Student: The target is a bacterial ArsR family transcriptional regulator: MSAEKYKDSAAVFRAFSDVKRIHIIGMLRRGERCACEILAELEISQPTLSHHMKILCDSGIVLPRKEGKWTHYSISPEGVRHAGNLLKELTDKDA

The starting design is an antibody Fv: VH: EVQLVQSGAEVKKPGASVKVSCKASGYTYKYNFFYWVRQAPGQGLEWIGEIDTSNSIPNFNEKFKSRATLTVDTSTSTAYLELSSLRSEDTAVYYCARMTQEYYWGQGTLVTVSS VL: DIQMTQSPSSLSASVGDRVTITCKASQNIYNNVAWFQQKPGKAPKGLIRSASILLSGVPSRFSGSGSGTDFTLTISSLQPEDFATYYCQQLDSDGLTFGQGTKVEIK

Computed backbone of the complex, before any changes:
């Protein structure tokens, strides 16, 4: 396994390595949410939210959608399936 | 600007195999799947399977799992569906698609299975 | 496997009519529903993803709603180019399932 593949794999699981990001994922399970809704529930600063959303989007777990000047976020079914397959691949006893 | 261009129509005899190609061009997301769907004449859409372009891991509709092979060539951005042990009921238009933020479909490939 | 049941199987409507098509999932799929339009001899065209998000280039007369198991596609004022077959589709961790389709015909 190449160093680049390890780095890509780590980026996927970074989505789940923080309590705030897990909370955000939980919010998005029920449907698409705007940044304003997420800010209101988590009571964090906008720069802090932007940091978390970048990590979530870079992982592939969350997809951004711009609508005018607003960003909306949703769970990526493709990203979730990729992460699940990756977990199995990385921990497979026969690998 | 995203396009999916599929290989041409095929005529096969029962028991043969067919391999359909789907070449993608334009922008795509990092974790992106090719989906394969077919439509028999006068019928609805039927999912065959999908392949993750980042690791070439396929997932199949159980109906096709024993006869279908999905591959991707990342250097040419081309996905392939191979379906073996063809029967007359496999006569259909076969589509590839990408479905992340925007949805793109190939033009379809007619596969006719007749004796 | 998740079953997607559309209704009606067909309908007749006039230009300007409000058209509603429903789709019911056999289990909770949250908002993981897409809607497609297909004309004879053509590939399907995406309309809506995630139950309510309009895809690029899709006219605003199309809208989607619902969550859980019950989903609706609405065309607020039917146009001549909207006579087609419409499919709902789920995309979940287990794969894809399509509804049977709803044919919208000219009255």
């Amino acid at each position: 396994m190449s160093a680049e593949k390890y780095k890509d794999s780590a980026a996927v699981f970074r989505a789940f390595s923080d309590v705030k990001r897990i909370h955000i994922i939980g919010m998005l399970r029920r449907g698409e949410r705007c940044a304003c809704e997420i800010l209101a529930e988590l009571e964090i600063s906008q720069p802090t939210l932007s940091h978390h959303m970048k990590i979530l989007c870079d992982s592939g777990i969350v997809l951004p959608r711009k609508e005018g000047k607003w960003t909306h976020y949703s769970i990526s079914p493709e990203g979730v399936r990729h992460a699940g397959n990756l977990l199995k691949e990385l921990t497979d006893k026969d690998a | 600007e995203v396009q999916l261009v599929q290989s041409g129509a095929e005529v096969k005899k029962p028991g043969a195999s067919v391999k359909v190609s789907c070449k993608a061009s334009g922008y795509t997301y990092k974790y992106n799947f090719f989906y394969w769907v077919r439509q028999a004449p006068g019928q609805g859409l039927e999912w065959i399977g999908e392949i993750d372009t980042s690791n070439s891991i396929p997932n199949f509709n159980e109906k096709f799992k024993s006869r279908a092979t999905l591959t991707v060539d990342t250097s040419t951005s081309t996905a392939y569906l191979e379906l073996s042990s063809l029967r007359s009921e496999d006569t259909a238009v076969y589509y590839c698609a990408r479905m992340t933020q925007e949805y793109y479909w190939g033009q379809g490939t007619l596969v006719t299975v007749s004796s | 496997d998740i079953q997607m049941t559309q209704s009606p199987s067909s309908l007749s409507a006039s230009v300007g009519d409000r058209v509603t098509i429903t789709c019911k999932a056999s289990q909770n799929i949250y908002n993981n529903v897409a809607w497609f339009q297909q004309k004879p001899g053509k590939a399907p065209k995406g309309l809506i993803r995630s139950a309510s998000i309009l895809l690029s280039g899709v006219p605003s007369r199309f809208s989607g709603s619902g969550s859980g198991t019950d989903f609706t596609l609405t065309i607020s004022s039917l146009q001549p180019e909207d006579f087609a077959t419409y499919y709902c589709q789920q995309l979940d961790s287990d794969g894809l399932t399509f509804g049977q389709g709803t044919k919208v015909e000219i009255k």

How does it sit?

Tutor: Every structure and outcome here comes from computational prediction, not measurement. Numbering is sequential along each chain; binder residues are marked VH or VL, and the rest are the target's.

The Fv sits against a target helix. VH Phe33 and VH Tyr35 meet Glu78, VH Glu50 forms a salt bridge with Arg81, and VH Asp52 hydrogen bonds to His82. Nearby, CDR-H3 rests on Leu63.

Student: Would VH tyrosine 35 to leucine, VL aspartate 92 to serine and VL serine 93 to threonine tighten or loosen the grip?

Tutor: Loosen it greatly, the prediction says. VH Tyr35 bonds to Glu78, the VL Asp92 backbone bonds to Arg81, and VL Ser93 grazes Arg81. The variant has no reliable pose, so the cause is unclear.

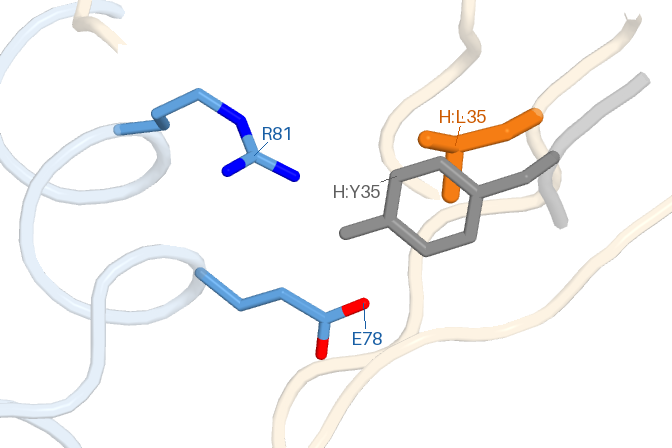
VH tyrosine 35 to leucine near Glu78 and Arg81, with the old side chain gray, the new orange and target residues blue. Each close-up shows one of several predicted models, with close polar atoms joined by dashes; some don't hold up in repeat predictions, and the text doesn't count them.

Student: Is VH asparagine 55 to leucine with VL leucine 91 to valine a stronger binder, a weaker one, or unchanged?

Tutor: Stronger, as predicted, and it becomes the working design. In CDR-H2, VH Asn55 only brushes His82, whereas leucine lies against His82, Asn85 and Leu86. Covering this partly nonpolar patch plausibly helps, though the effect is not separated from VL Val91 easing off Pro77 and Arg81.

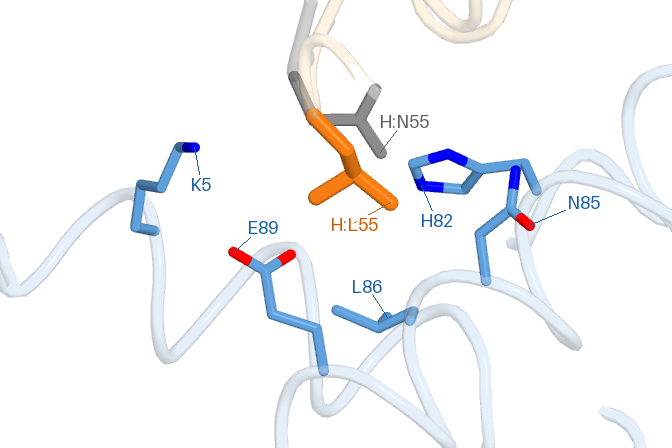
VH asparagine 55 to leucine beside His82, Asn85 and Leu86.

Student: Consider VH tyrosine 35 to phenylalanine with VH aspartate 52 to lysine. Does that raise, lower or preserve binding?

Tutor: It lowers predicted binding sharply, leaving no trustworthy pose. Phenylalanine lacks the hydroxyl that bonds to Glu78 and Arg81. Lysine replaces a short acid bonded to His82 and Asn85 with a long, positive side chain, probably a poor fit.

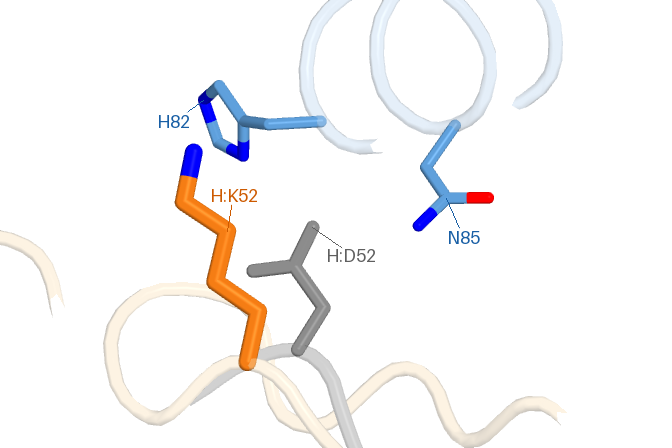
VH aspartate 52 to lysine, laid onto the earlier pose, near His82 and Asn85.

Student: Is binding better after VH tyrosine 31 to histidine and VL tyrosine 30 to leucine?

Tutor: No, it is modelled as about the same, so neither is kept. Histidine bonds to His82 but gives up Asp8, Val12, Ser59 and Gly60, while leucine loses a hydrogen bond to Arg29. Those contacts may be dispensable, or offset by the new bond.

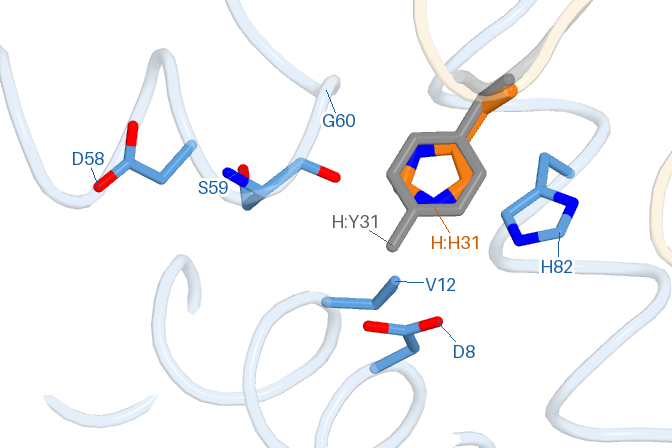
VH tyrosine 31 to histidine among Asp8, Val12, Ser59 and His82.

Student: I'm deciding whether to order VH isoleucine 57 to lysine with VH threonine 100 to asparagine. Does it bind better or worse?

Tutor: Better in the prediction, and both carry forward. In CDR-H3, asparagine trades threonine's hydrogen bond to Glu78 for one to Ser76, while resting against Leu63 and Glu78. Lysine lets go of Asn85 here. The amide's longer reach may explain the gain, but neither substitution is tested alone.

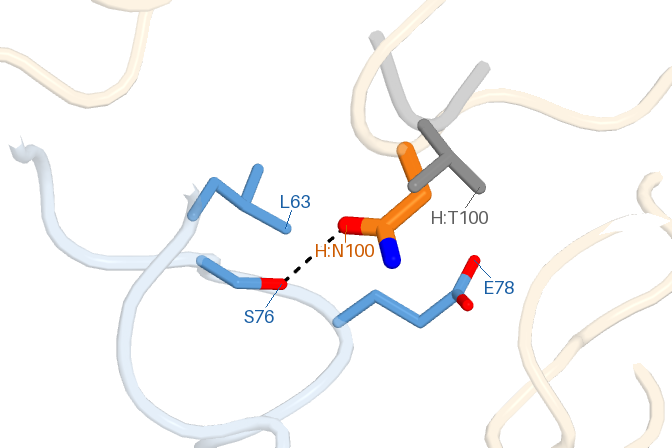
VH threonine 100 to asparagine beside Leu63, Ser76 and Glu78.

Student: Tell me whether VH methionine 99 to glutamate with VL isoleucine 53 to lysine gains or loses affinity.

Tutor: It loses much predicted affinity, and its placement is uncertain. VH Met99 skims Glu78, so an acid there may be repelled. VL Ile53 leans on Glu32; lysine might seem a good partner, but nothing shows that pairing forms.

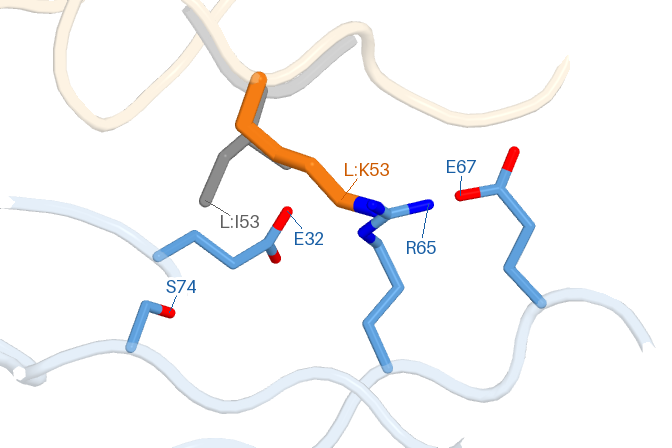
VL isoleucine 53 to lysine, laid onto the earlier pose, near Glu32, Arg65 and Glu67.

Student: Would VH serine 54 to leucine and VL valine 91 to tryptophan tighten or loosen the grip?

Tutor: Loosen it severely, as modelled. Leucine adds packing against Asp8 and His82, and tryptophan still meets Pro77. However, Arg81 loses its bonds to the VL 91 backbone and VH Tyr35. The large ring may push that part of the interface out of alignment.

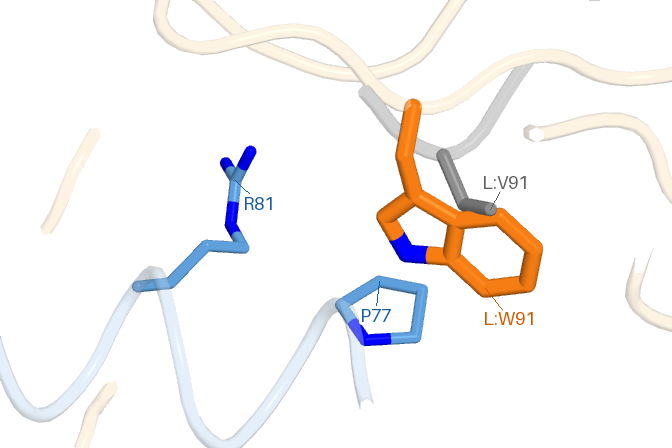
VL valine 91 to tryptophan beside Pro77 and Arg81.

Student: Sort VH asparagine 32 to arginine, VH serine 54 to proline and VL serine 50 to glycine: stronger, weaker or no change?

Tutor: A stronger predicted binder, so all three join the working design. Where VH Asn32 only grazes Glu78, arginine bonds to it through the backbone, and also bonds to and lies along His82. Proline meets His82 too, while glycine makes no lasting contact. Enclosing His82 seems to outweigh losing CDR-H1's links to Asp8.

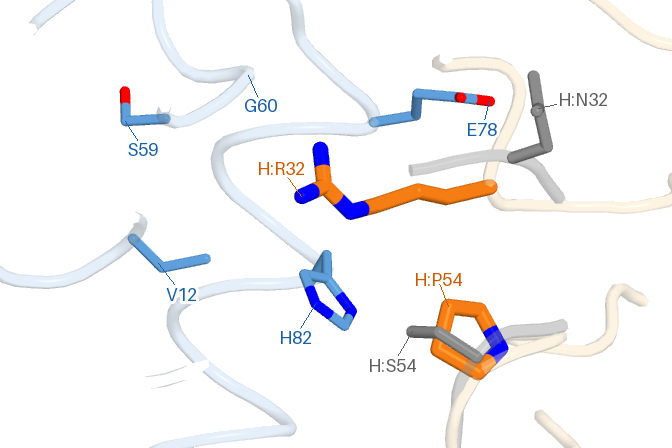
VH asparagine 32 to arginine and VH serine 54 to proline near Glu78 and His82.

Student: Consider VH phenylalanine 33 to histidine with VH aspartate 52 to tyrosine. Is binding raised, lowered or preserved?

Tutor: Lowered a great deal, by prediction. Histidine keeps His82 but loses phenylalanine's packing against Glu78 and Arg81. Tyrosine drops the Asn85 bond and reaches Asp8 and Ser9, while VH Arg32 leaves His82. The binder appears to shift, and its new bonds do not compensate.

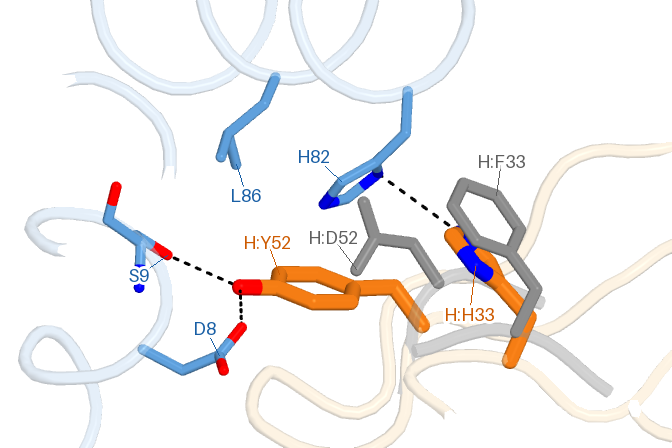
VH aspartate 52 to tyrosine and VH phenylalanine 33 to histidine near Asp8, Ser9 and His82, with the old binder laid onto the new pose.

Student: Is binding better after VH methionine 99 to arginine and VL tyrosine 30 to aspartate?

Tutor: No, it is predicted to be worse. Both look like chances to pair charges, yet arginine still only skims Glu78, and aspartate loses tyrosine's bond to Arg29, probably being too short.

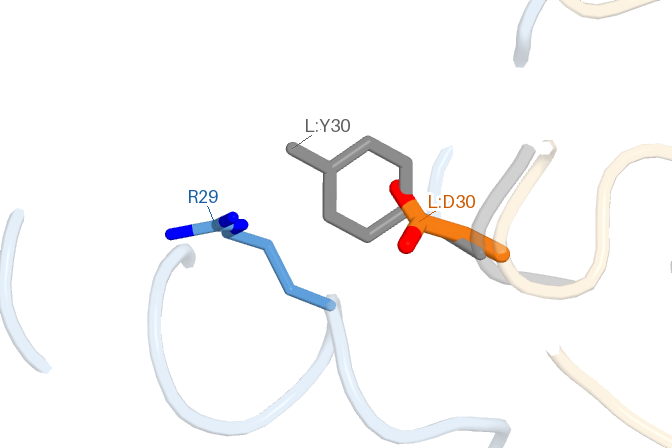
VL tyrosine 30 to aspartate near Arg29.

Student: Suppose I order VH arginine 32 to leucine, VH tyrosine 35 to asparagine and VH lysine 57 to proline. Better or worse?

Tutor: Expect far worse binding. This removes side chains that bond to His82, Glu78 and Arg81, plus a lysine that now rests on Asn85. Without a dependable pose, the blame cannot be divided.

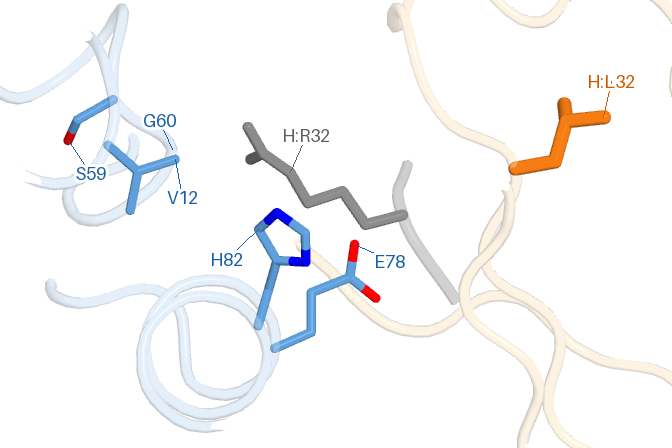
VH arginine 32 to leucine, laid onto the earlier pose, near Glu78 and His82.

Student: Does the variant with VH arginine 32 to asparagine, VL asparagine 31 to tryptophan and VL isoleucine 53 to glutamate gain or lose affinity?

Tutor: It loses predicted affinity heavily. Asparagine gives up the hydrogen bond to His82, and glutamate, despite bonding to Ser74, puts negative charge beside Glu32. Both plausibly hurt, and tryptophan's new packing against Arg30 and Gly31 is no rescue.

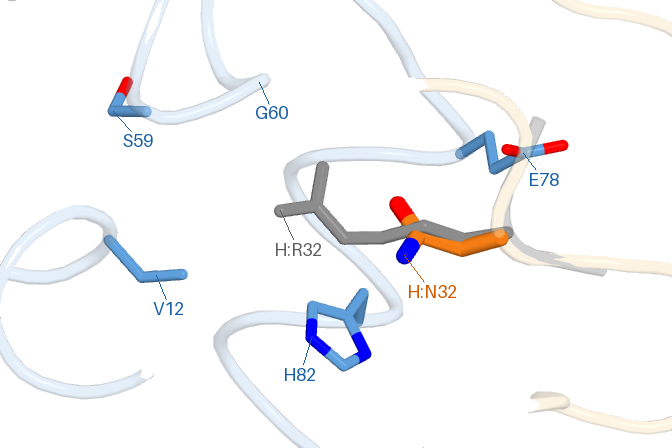
VH arginine 32 to asparagine beside Glu78 and His82.

Student: Would VH aspartate 52 to histidine and VH methionine 99 to arginine tighten or loosen the grip?

Tutor: Loosen it drastically in the prediction, with no settled pose. VH Met99 hardly engages the target, whereas VH Asp52 bonds to both His82 and Asn85. Replacing that compact acid with a ring is the likelier cause, though arginine may contribute.

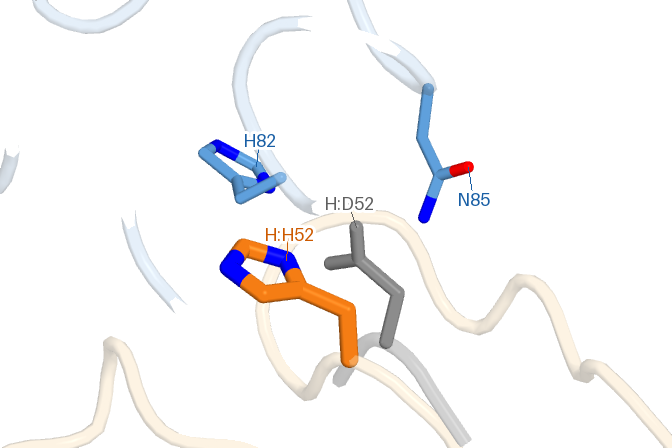
VH aspartate 52 to histidine, laid onto the earlier pose, near His82 and Asn85.

Student: Which bin fits VH arginine 32 to asparagine, VH glutamine 101 to asparagine and VL valine 91 to phenylalanine: stronger, weaker or unchanged?

Tutor: Weaker, as computed. VH Asn32 lacks arginine's hold on His82, the shorter VH Asn101 misses the Pro64 backbone, and VL Phe91 loses the backbone bond to Arg81. CDR-H1 regains its links to Asp8, perhaps softening the loss.

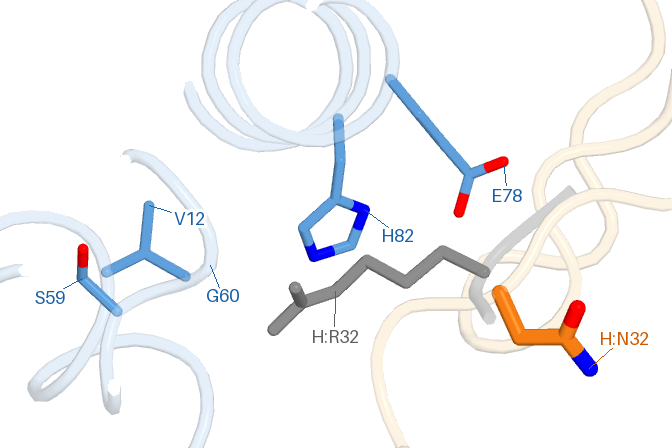
VH arginine 32 to asparagine near Val12, Glu78 and His82.

Student: Consider VH arginine 32, VH leucine 55 and VH glutamine 101, each to asparagine. Does that raise, lower or preserve binding?

Tutor: It lowers modelled binding steeply. VH Asn32 makes no stable contact, the Pro64 bond goes, and VH Asn55 abandons His82, Asn85 and Leu86. VH Pro54 and VH Lys57 also lose contact, suggesting that CDR-H2 lifts off the helix.

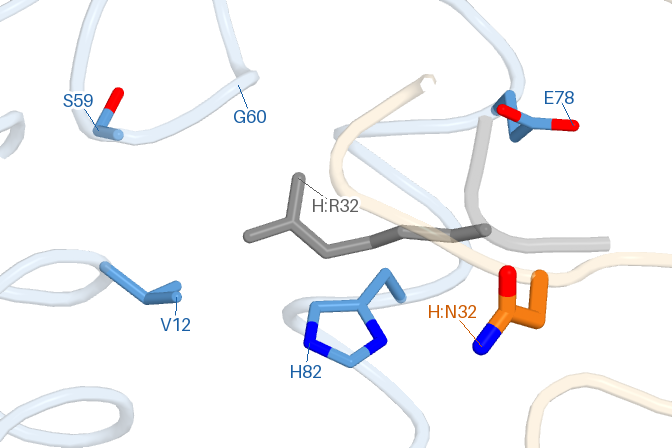
VH arginine 32 to asparagine near Gly60, Glu78 and His82.

Student: Is binding better after VH tyrosine 35 to serine and VH glutamine 101 to asparagine?

Tutor: Not better; it is predicted to be about unchanged, and the working design stays. Bonds to Glu78, Arg81 and Pro64 go, while VH Asn101 meets Leu63 and VH Arg32 gains a salt bridge with Asp8. The lost bonds therefore seem nonessential, so earlier losses involving these positions may owe more to the accompanying substitutions.

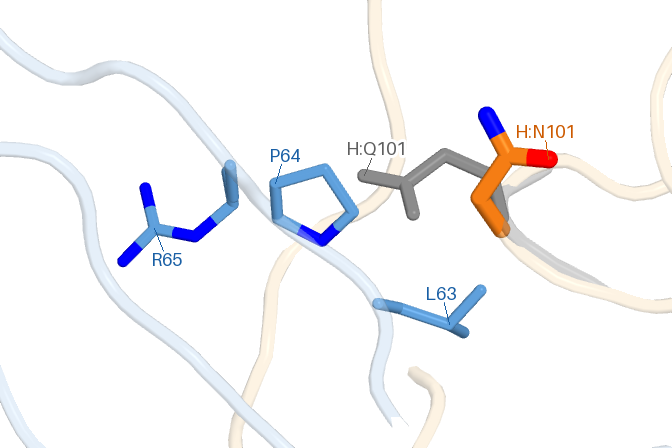
VH glutamine 101 to asparagine beside Leu63, Pro64 and Arg65.

Student: If I order VH methionine 99 to glycine, VL isoleucine 53 to asparagine and VL valine 91 to tyrosine, is binding better or worse?

Tutor: Much worse, by prediction. Asparagine moves from Glu32 to Arg65, and glycine may make CDR-H3 too flexible, as its Pro64 bond disappears. With another aromatic at VL 91, Arg81 again loses its backbone partner, along with its packing against VL Leu96.

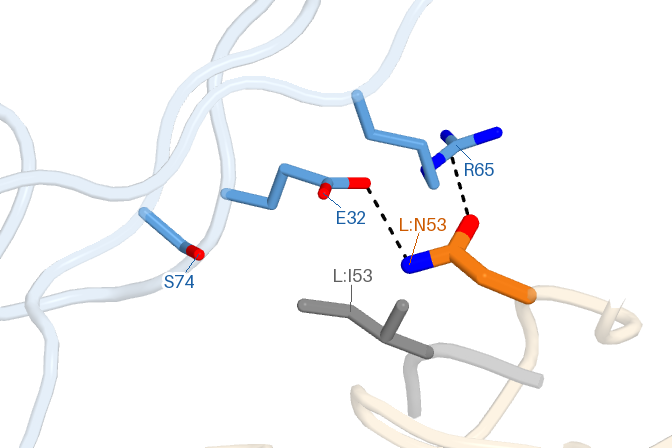
VL isoleucine 53 to asparagine among Glu32, Arg65 and Ser74.

Student: Tell me whether VH phenylalanine 33 to histidine with VH asparagine 100 to leucine gains or loses affinity.

Tutor: It loses a lot of computed affinity. Both new side chains touch only Glu78. Leucine cannot make the Ser76 bond, histidine does not span Arg81 and His82, and VH Arg32 also releases His82. Either substitution could be responsible.

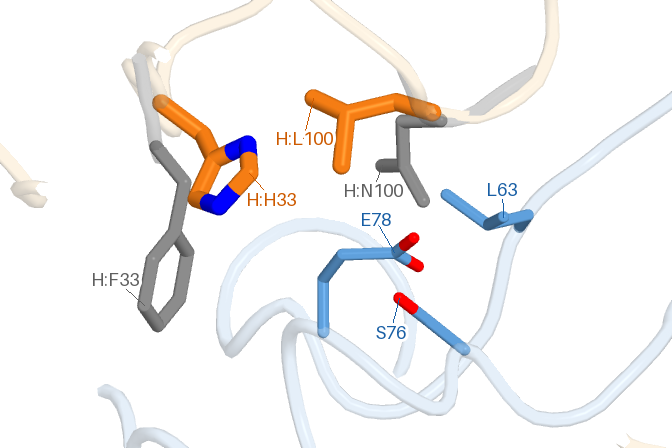
VH phenylalanine 33 to histidine and VH asparagine 100 to leucine near Leu63, Ser76 and Glu78, with the old binder laid onto the new pose.

Student: Which design is best overall?

Tutor: The working design combining rounds two, five and eight, predicted to bind far better than the start, with a confidently modelled interface: VH: EVQLVQSGAEVKKPGASVKVSCKASGYTYKYRFFYWVRQAPGQGLEWIGEIDTPLSKPNFNEKFKSRATLTVDTSTSTAYLELSSLRSEDTAVYYCARMNQEYYWGQGTLVTVSS VL: DIQMTQSPSSLSASVGDRVTITCKASQNIYNNVAWFQQKPGKAPKGLIRGASILLSGVPSRFSGSGSGTDFTLTISSLQPEDFATYYCQQVDSDGLTFGQGTKVEIK

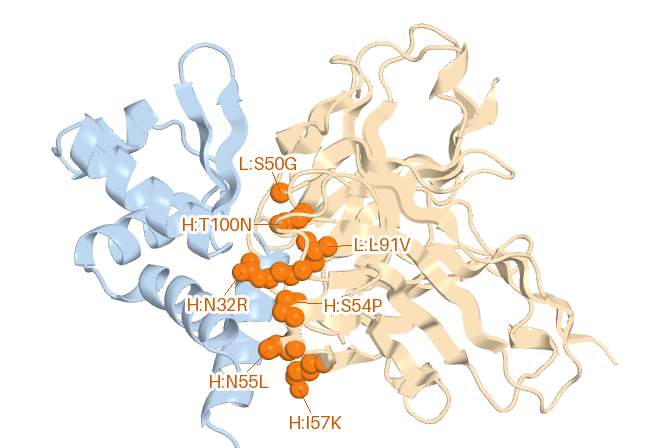
The final complex, with the target pale blue, the binder pale orange and side chains that differ from the start as orange spheres.

Student: What does this target want from a binder?

Tutor: The predictions favor close coverage of the helix bearing Glu78, Arg81, His82 and Asn85. That means a nonpolar ring at VH Phe33, a long hydrogen bond donor at VH Arg32, a short acid at VH Asp52, and nonpolar packing from VH Pro54 and VH Leu55. VH Glu50 and compact VL Val91 hold Arg81, while the amide of VH Asn100 reaches Ser76.

They disfavor aromatics at VL 91, larger side chains at VH 52, histidine at VH 33, polar replacements for VL Ile53, and acids beside Glu32 or Glu78. Because the substitutions come in groups, each preference remains an inference.